Engineer: The target is the sensor of ECF-type sigma factor from Maribacter.

Target sequence: MNNYKNIAIVMLMLFTTTFIFGQRKPDKSKIRTLKVAYLTEQLEFTPTEAEAFWPIYNTYQDKMDAFRNKERNLIYGKTNDMETLSDQEVNSMLEDLIILEDEKNKVNKQFLKDIRKVISAKKTFLLLKSENGFKRHLLKQYRQKKANGQR

Starting binder: SDDDDDDDDDGDVDYSDEDRQQILQTLLYLRSRLQQQLANGDNSEEVRDILEVVESAIDDIENGGSNDAVYDALMVIKYML

Predicted starting complex, target first:
Amino acid sequence: MNNYKNIAIVMLMLFTTTFIFGQRKPDKSKIRTLKVAYLTEQLEFTPTEAEAFWPIYNTYQDKMDAFRNKERNLIYGKTNDMETLSDQEVNSMLEDLIILEDEKNKVNKQFLKDIRKVISAKKTFLLLKSENGFKRHLLKQYRQKKANGQR
Amino acid sequence: SDDDDDDDDDGDVDYSDEDRQQILQTLLYLRSRLQQQLANGDNSEEVRDILEVVESAIDDIENGGSNDAVYDALMVIKYML
């Protein structure tokens, strides 16, 4: 129970202390580019599958990025004025967040339906598991880069 | 120009000495929490993997590693957490 809370607290500290302020140039595409390379290799797409998969996956990722931006604006766009907001205004903001979560869920469901039409169900399930595999892949690449740079 | 495929003008991460010190303090805190989690009997491979990268980043900062090396470690830590 408490080990996940401790790790989550440290994640928040890392996000709020130095990573963003010390890194003024955001490079969000670096992780996406590495993930594209990883997925292409791990799911062993045929050329037909790749042609159909990537437009759907990229549209989905763009929609999720847009939802994240909307969520950030809803939560942090007025946070420094919180004491000036009425209870009714705060309730309306919470209702907007609930609507946003419903829309995210619809997009997630539709993505899985669309992807199943263009790759096998087995590859679709492997895609869902890919987040943990990608974590291990990043660690392996980090280790290799350190070993090559330290030789 | 065209034979400069690595003309990435954003290649260098710009951490000041103060930034590196603040990153170091955060990493030391994270290390302490991960070590405590292991001492409490959580032998998760994920915890050990994160701790490895955290210790590598601390070493980079303390031994004059480049800002790019520090950034690479922070990117991996962020994604794994």

Analyst: All structures and outcomes here are computed predictions, unconfirmed by experiment.

Engineer: The first variant carries Q37R, S56G, D72W and M75Q. On the target, the original serine hydrogen-bonds to Tyr142 and Lys146, the aspartate pairs with Lys30 and Lys145, and the methionine rests against Lys30 and Ile31. Binder Gln37 has no steady partner. What happens?

Analyst: The set is predicted to improve binding and becomes the parent sequence. In a shifted pose, binder Trp72 lies against target Lys30, Ile31, Leu34 and Leu138. Gln75 meets target Asp27, Gly56 bonds through its backbone to target Lys146, and Arg37 grazes target Ile7. Covering a nonpolar patch with tryptophan may outweigh the lost salt bridges, though no mutation is isolated.

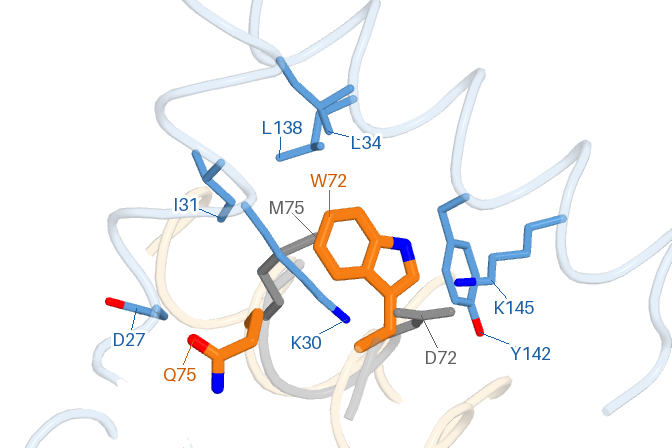
D72W and M75Q near target Asp27, Ile31 and Leu138, with old side chains gray, new ones orange and target residues blue. The close-ups each come from a single predicted structure, whose polar contacts are dashed; the text counts only contacts that most of the models share.

Engineer: What about W72E with Q75W, taking the ring off that patch and replacing the glutamine beside target Asp27?

Analyst: The modelled interaction gets weaker, so the parent stays. Glu72 pairs with target Lys145, and Trp75 touches target Phe21 and Ile31. A tryptophan at 75 apparently cannot substitute for one at 72.

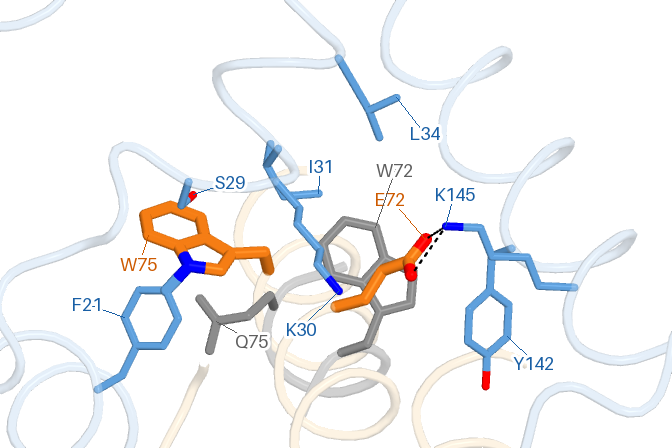
W72E and Q75W near target Phe21, Ile31 and Lys145.

Engineer: And D8E with Y29F? Binder Asp8 has no lasting contact, while Tyr29 leans on target Val10 and Met13.

Analyst: Predicted binding is about the same, and neither is kept. The pose shifts and neither new residue finds a steady partner, suggesting the tyrosine's contacts contribute little.

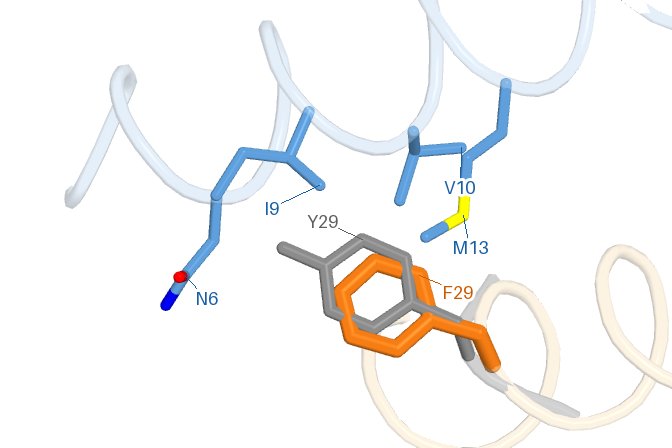
Y29F near target Val10 and Met13.

Engineer: D6N and K78Y change a free loop aspartate and a helix 3 lysine that grazes target Thr18 and Asp27. Any effect?

Analyst: Expected affinity hardly moves, and the parent stands. Asn6 stays free, Tyr78 only brushes target Arg72, and a new hydrogen bond from binder Gln75 to the backbone of target Asp27 brings no evident benefit.

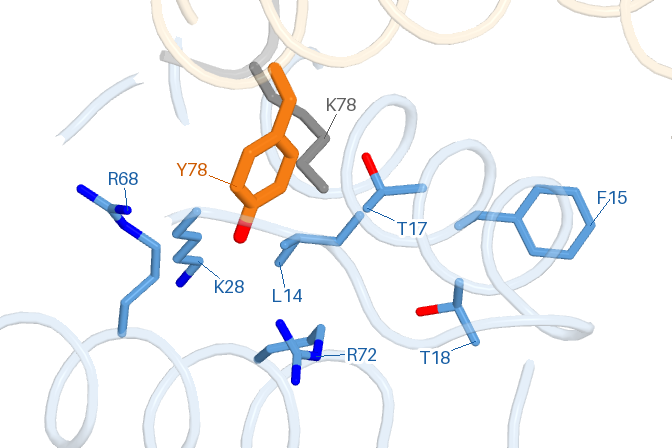
K78Y near target Thr18, Arg68 and Arg72.

Engineer: How does V13I fare, where the loop valine just reaches target Arg24?

Analyst: It makes no appreciable difference to modelled binding and is dropped. Ile13 has no stable contact, and the shifted pose loses helix 1 contacts with target Met13 and Asn6, which seem dispensable.

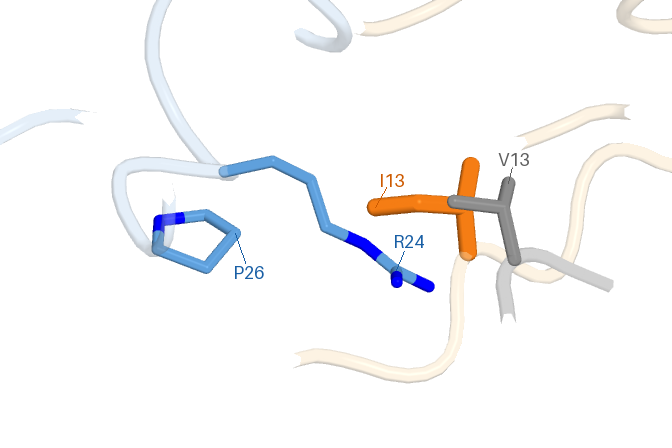
V13I near target Arg24 and Pro26.

Engineer: Next come T26P, G56S, W72D and V76I. On the target, the threonine touches Met13 and Leu14, the glycine bonds to Lys146, the tryptophan covers the nonpolar patch, and the valine meets Leu138.

Analyst: This combination is expected to reduce affinity and is set aside. Ser56 and Asp72 recover their original contacts, Ile76 meets target Tyr142, and Pro26 skims target Met13. Binder Asp59 loses its salt bridge to target Lys146. Removing the tryptophan is a plausible cause, as is putting proline in helix 1.

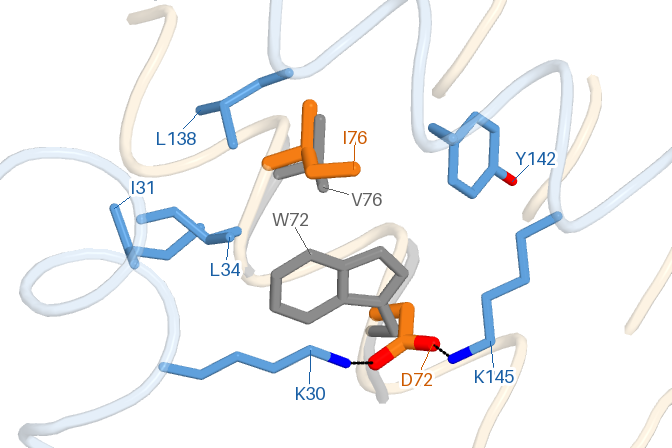
W72D and V76I near target Lys30, Leu138, Tyr142 and Lys145.

Engineer: What does D6S do, at that unengaged loop aspartate?

Analyst: Binding is predicted to stay level, so the parent is unchanged. Ser6 has no steady partner either, although binder Met80 gains a backbone hydrogen bond to target Lys135.

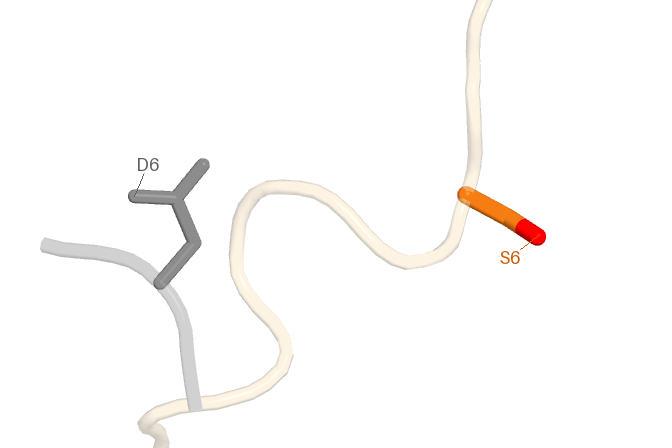
D6S with the old binder laid onto the new pose and no target residue close enough to draw.

Engineer: And K78D, at the lysine lightly touching target Thr18 and Asp27?

Analyst: The modelled interaction gets stronger, making this the parent sequence. Asp78 forms a salt bridge with target Arg72 and rests against target Phe21. The pose shifts, bringing binder Tyr71 onto that phenylalanine and Leu74 onto target Ile20. Since tyrosine here makes little difference, gaining a negative charge probably matters more than losing the positive one.

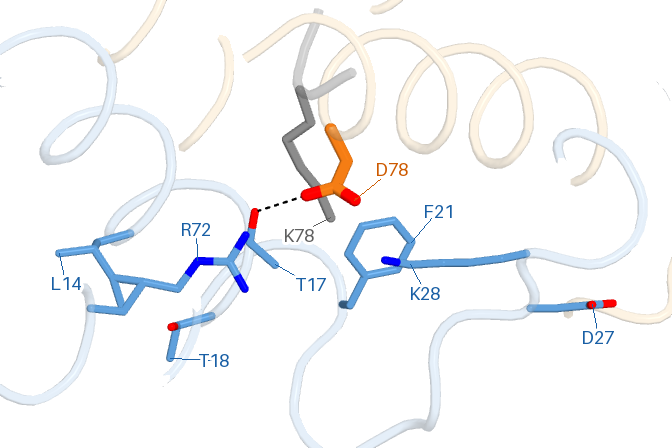
K78D near target Phe21, Lys28 and Arg72.

Engineer: Consider Q22W, E52T, Y71H and W72E. The outgoing residues touch, respectively, target Phe19, Arg143, Phe21 with Asp27, and the nonpolar patch with Lys145.

Analyst: That variant is far less likely to bind, by the model, and is discarded. It cannot be placed reliably, so there are no contacts to interpret. The result fits the other losses of Trp72, but any of these mutations could contribute.

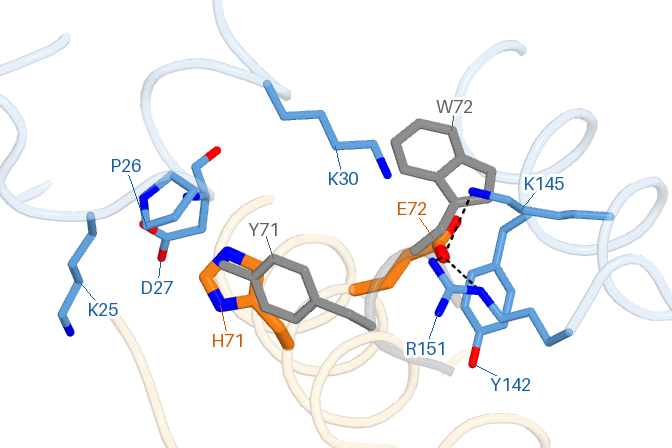
W72E and Y71H near target Asp27, Lys30 and Lys145.

Engineer: L81A shortens the binder's terminal leucine, which rests against target Leu12 and Met13. What is the result?

Analyst: Predicted binding is much the same, so leucine stays. The pose shifts and Ala81 has no lasting contact, while binder Asp78 gains a salt bridge and a backbone hydrogen bond to target Arg68. These may offset the lost nonpolar contacts.

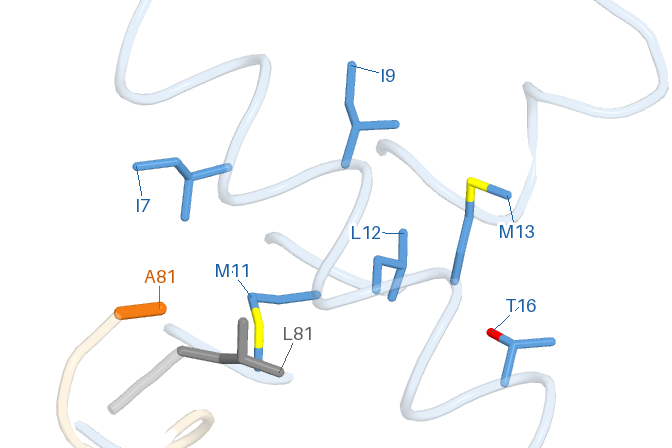
L81A near target Leu12, Met13 and Thr16.

Engineer: What about A57K alone? This helix 2 alanine makes only glancing contact with target Tyr142.

Analyst: It is predicted to impair binding severely, so alanine stays. No dependable pose emerges. Perhaps a long, positive side chain lacks room here or is repelled by target Lys146.

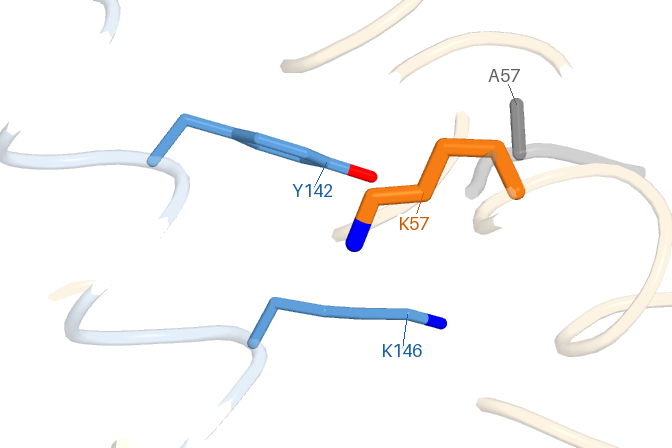
A57K laid onto the earlier design's pose, near target Tyr142 and Lys146.

Engineer: V76A trims the helix 3 valine lying against target Leu138. What follows?

Analyst: The modelled interaction gets much weaker, and valine is retained. Ala76 still touches that leucine, but the pose shifts, separating binder Leu74 from target Phe21 and Asp78 from target Arg72. Valine's bulk may hold the helix in position for those contacts.

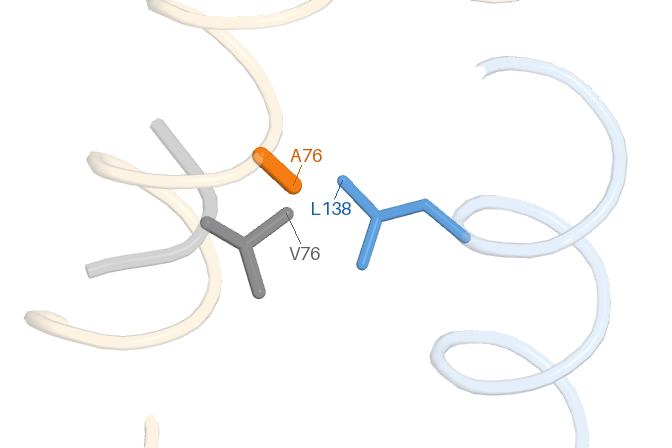
V76A beside target Leu138.

Engineer: And M80L, where methionine brushes target Lys135?

Analyst: Expected affinity is essentially unchanged, and the mutation is left out. Leu80 sits more fully against that lysine, apparently to little advantage.

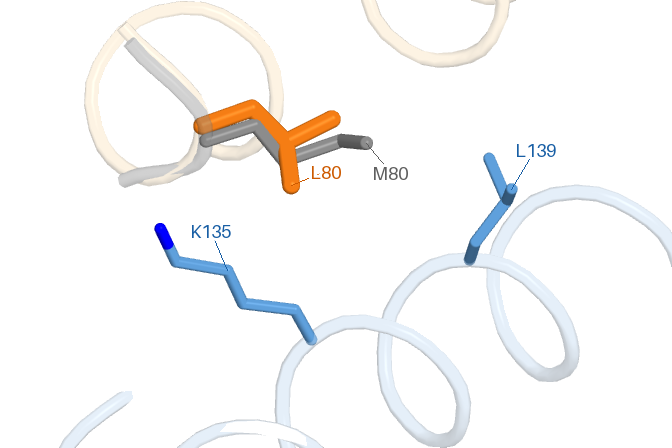
M80L near target Lys135 and Leu139.

Engineer: L30E and R33V replace helix 1 residues that both contact target Leu12. How do they do?

Analyst: They roughly match the parent in predicted binding and are not adopted. Glu30 hydrogen-bonds to target Thr17 and Val33 meets target Met13, so this face seems able to trade contacts.

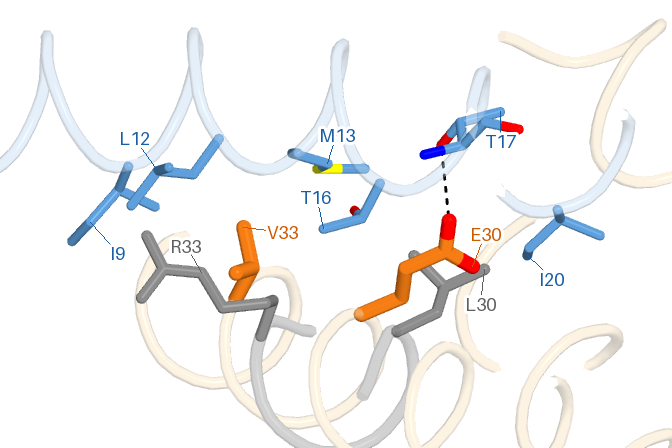
L30E and R33V near target Leu12, Met13 and Thr17.

Engineer: What of Y71R? The tyrosine lies against target Phe21 and Asp27 and bonds to the latter's backbone.

Analyst: The model finds binding about as likely, and the parent stays. Arg71 has no steady partner, but binder Asp78 gains a salt bridge and a backbone hydrogen bond to target Arg68, which may compensate.

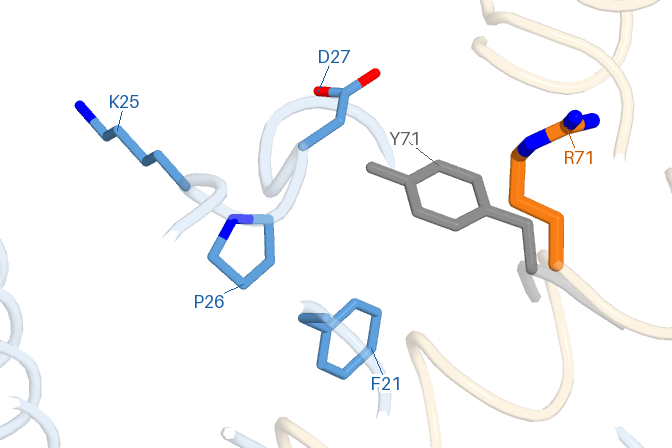
Y71R near target Phe21 and Asp27.

Engineer: Take Q22I, D59E, A73K and L74M together. On the target, the glutamine touches Phe19, the aspartate pairs with Lys146, the alanine meets Tyr142, and the leucine covers Ile20 and Phe21.

Analyst: They are expected to reduce affinity sharply, and none is kept. Glu59 and Lys73 retain their partners in a shifted pose, Ile22 disengages, and Met74 moves to target Thr18. Binder Asp60 loses its salt bridge to target Lys146. As with A57K, lysine may fit poorly beside target Tyr142, though its share is uncertain.

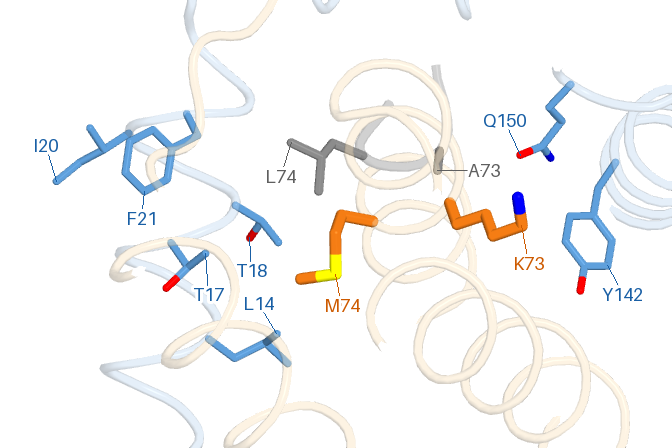
L74M and A73K near target Thr18, Ile20, Phe21 and Tyr142.

Engineer: How about R33H, at the arginine resting on target Leu12?

Analyst: Modelled binding holds steady, with no change of parent. The pose moves and His33 has no persistent contact, again suggesting a tolerant position.

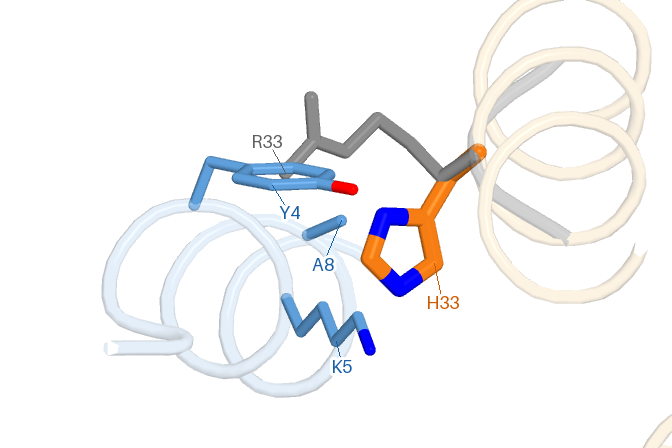
R33H with the old binder laid onto the new pose, near target Tyr4, Lys5 and Ala8.

Engineer: Another variant combines Q22Y, I23V, E46R and G56P. On the target, the glutamine meets Phe19, the isoleucine and glutamate graze Ile20 and Lys135, and the glycine backbone bonds to Lys146.

Analyst: Binding becomes much less likely, by the model, so the parent remains. The pose shifts, leaving Tyr22, Val23 and Arg46 with only faint contacts. Pro56 presses against target Tyr142 and Lys146 without the hydrogen bond. Proline may distort helix 2, but its effect is not isolated.

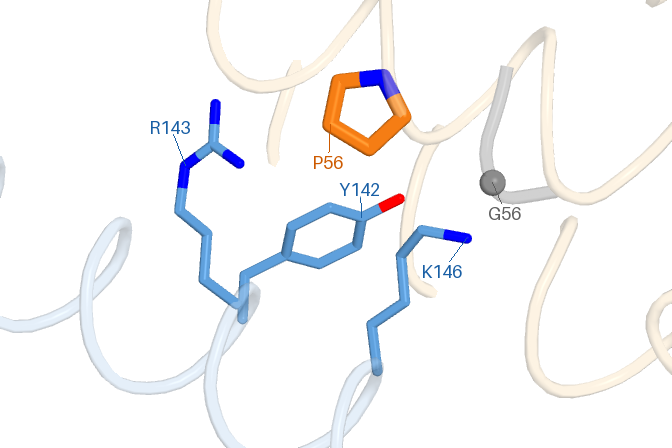
G56P near target Tyr142, Arg143 and Lys146.

Engineer: And D6L with L74A? The loop aspartate has no partner, while the leucine contacts target Ile20 and Phe21.

Analyst: The pair is expected to enhance affinity and is carried forward. Leu6 stays free and Ala74 keeps both partners. Binder Val13 and Tyr15 now meet target Arg24, and Ile23 meets target Gly22, while Tyr71 loses its packing against target Asp27. A smaller residue at 74 may let its surroundings settle closer, although a contribution from D6L cannot be excluded.

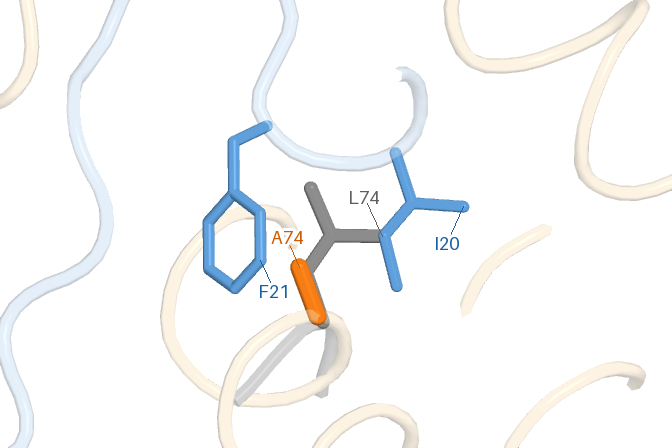
L74A beside target Ile20 and Phe21.

Engineer: Which design is best overall?

Analyst: That one, carrying D6L, Q37R, S56G, D72W, L74A, M75Q and K78D. Its interface is confidently modelled, and it is predicted to bind far better than the starting binder.

Final sequence: SDDDDLDDDDGDVDYSDEDRQQILQTLLYLRSRLQQRLANGDNSEEVRDILEVVEGAIDDIENGGSNDAVYWAAQVIDYML

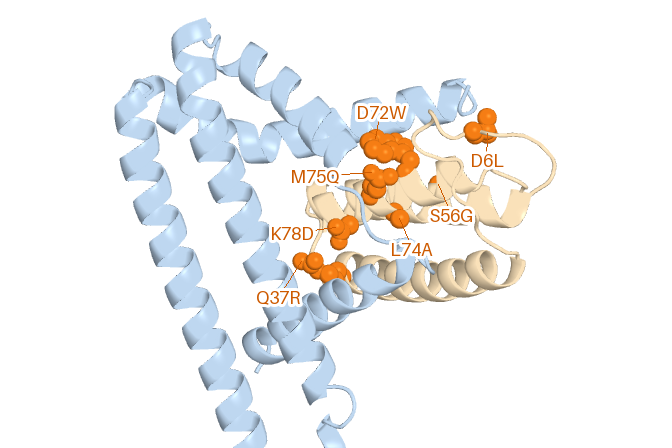
The final complex, with the target pale blue, the binder pale orange and side chains that differ from the start as orange spheres.

Engineer: What does this target want from a binder?

Analyst: The predictions favor an interface centered on binder helix 3. A large aromatic at 72 covers target Ile31, Leu34 and Leu138, with Val76 and Tyr79 extending the nonpolar contact. An acidic residue at 78 pairs with target Lys28, Arg68 and Arg72, and a small one at 74 appears to suit target Ile20 and Phe21. Acidic residues along helix 2 complement target Arg136, Arg143 and Lys146, while binder positions 6, 8, 29, 30 and 33 tolerate the substitutions tried.

The predictions argue most directly against lysine at 57 and alanine at 76. From combined mutations, and so less certainly, they also disfavor an acidic residue at 72, lysine at 73, and proline within the helices.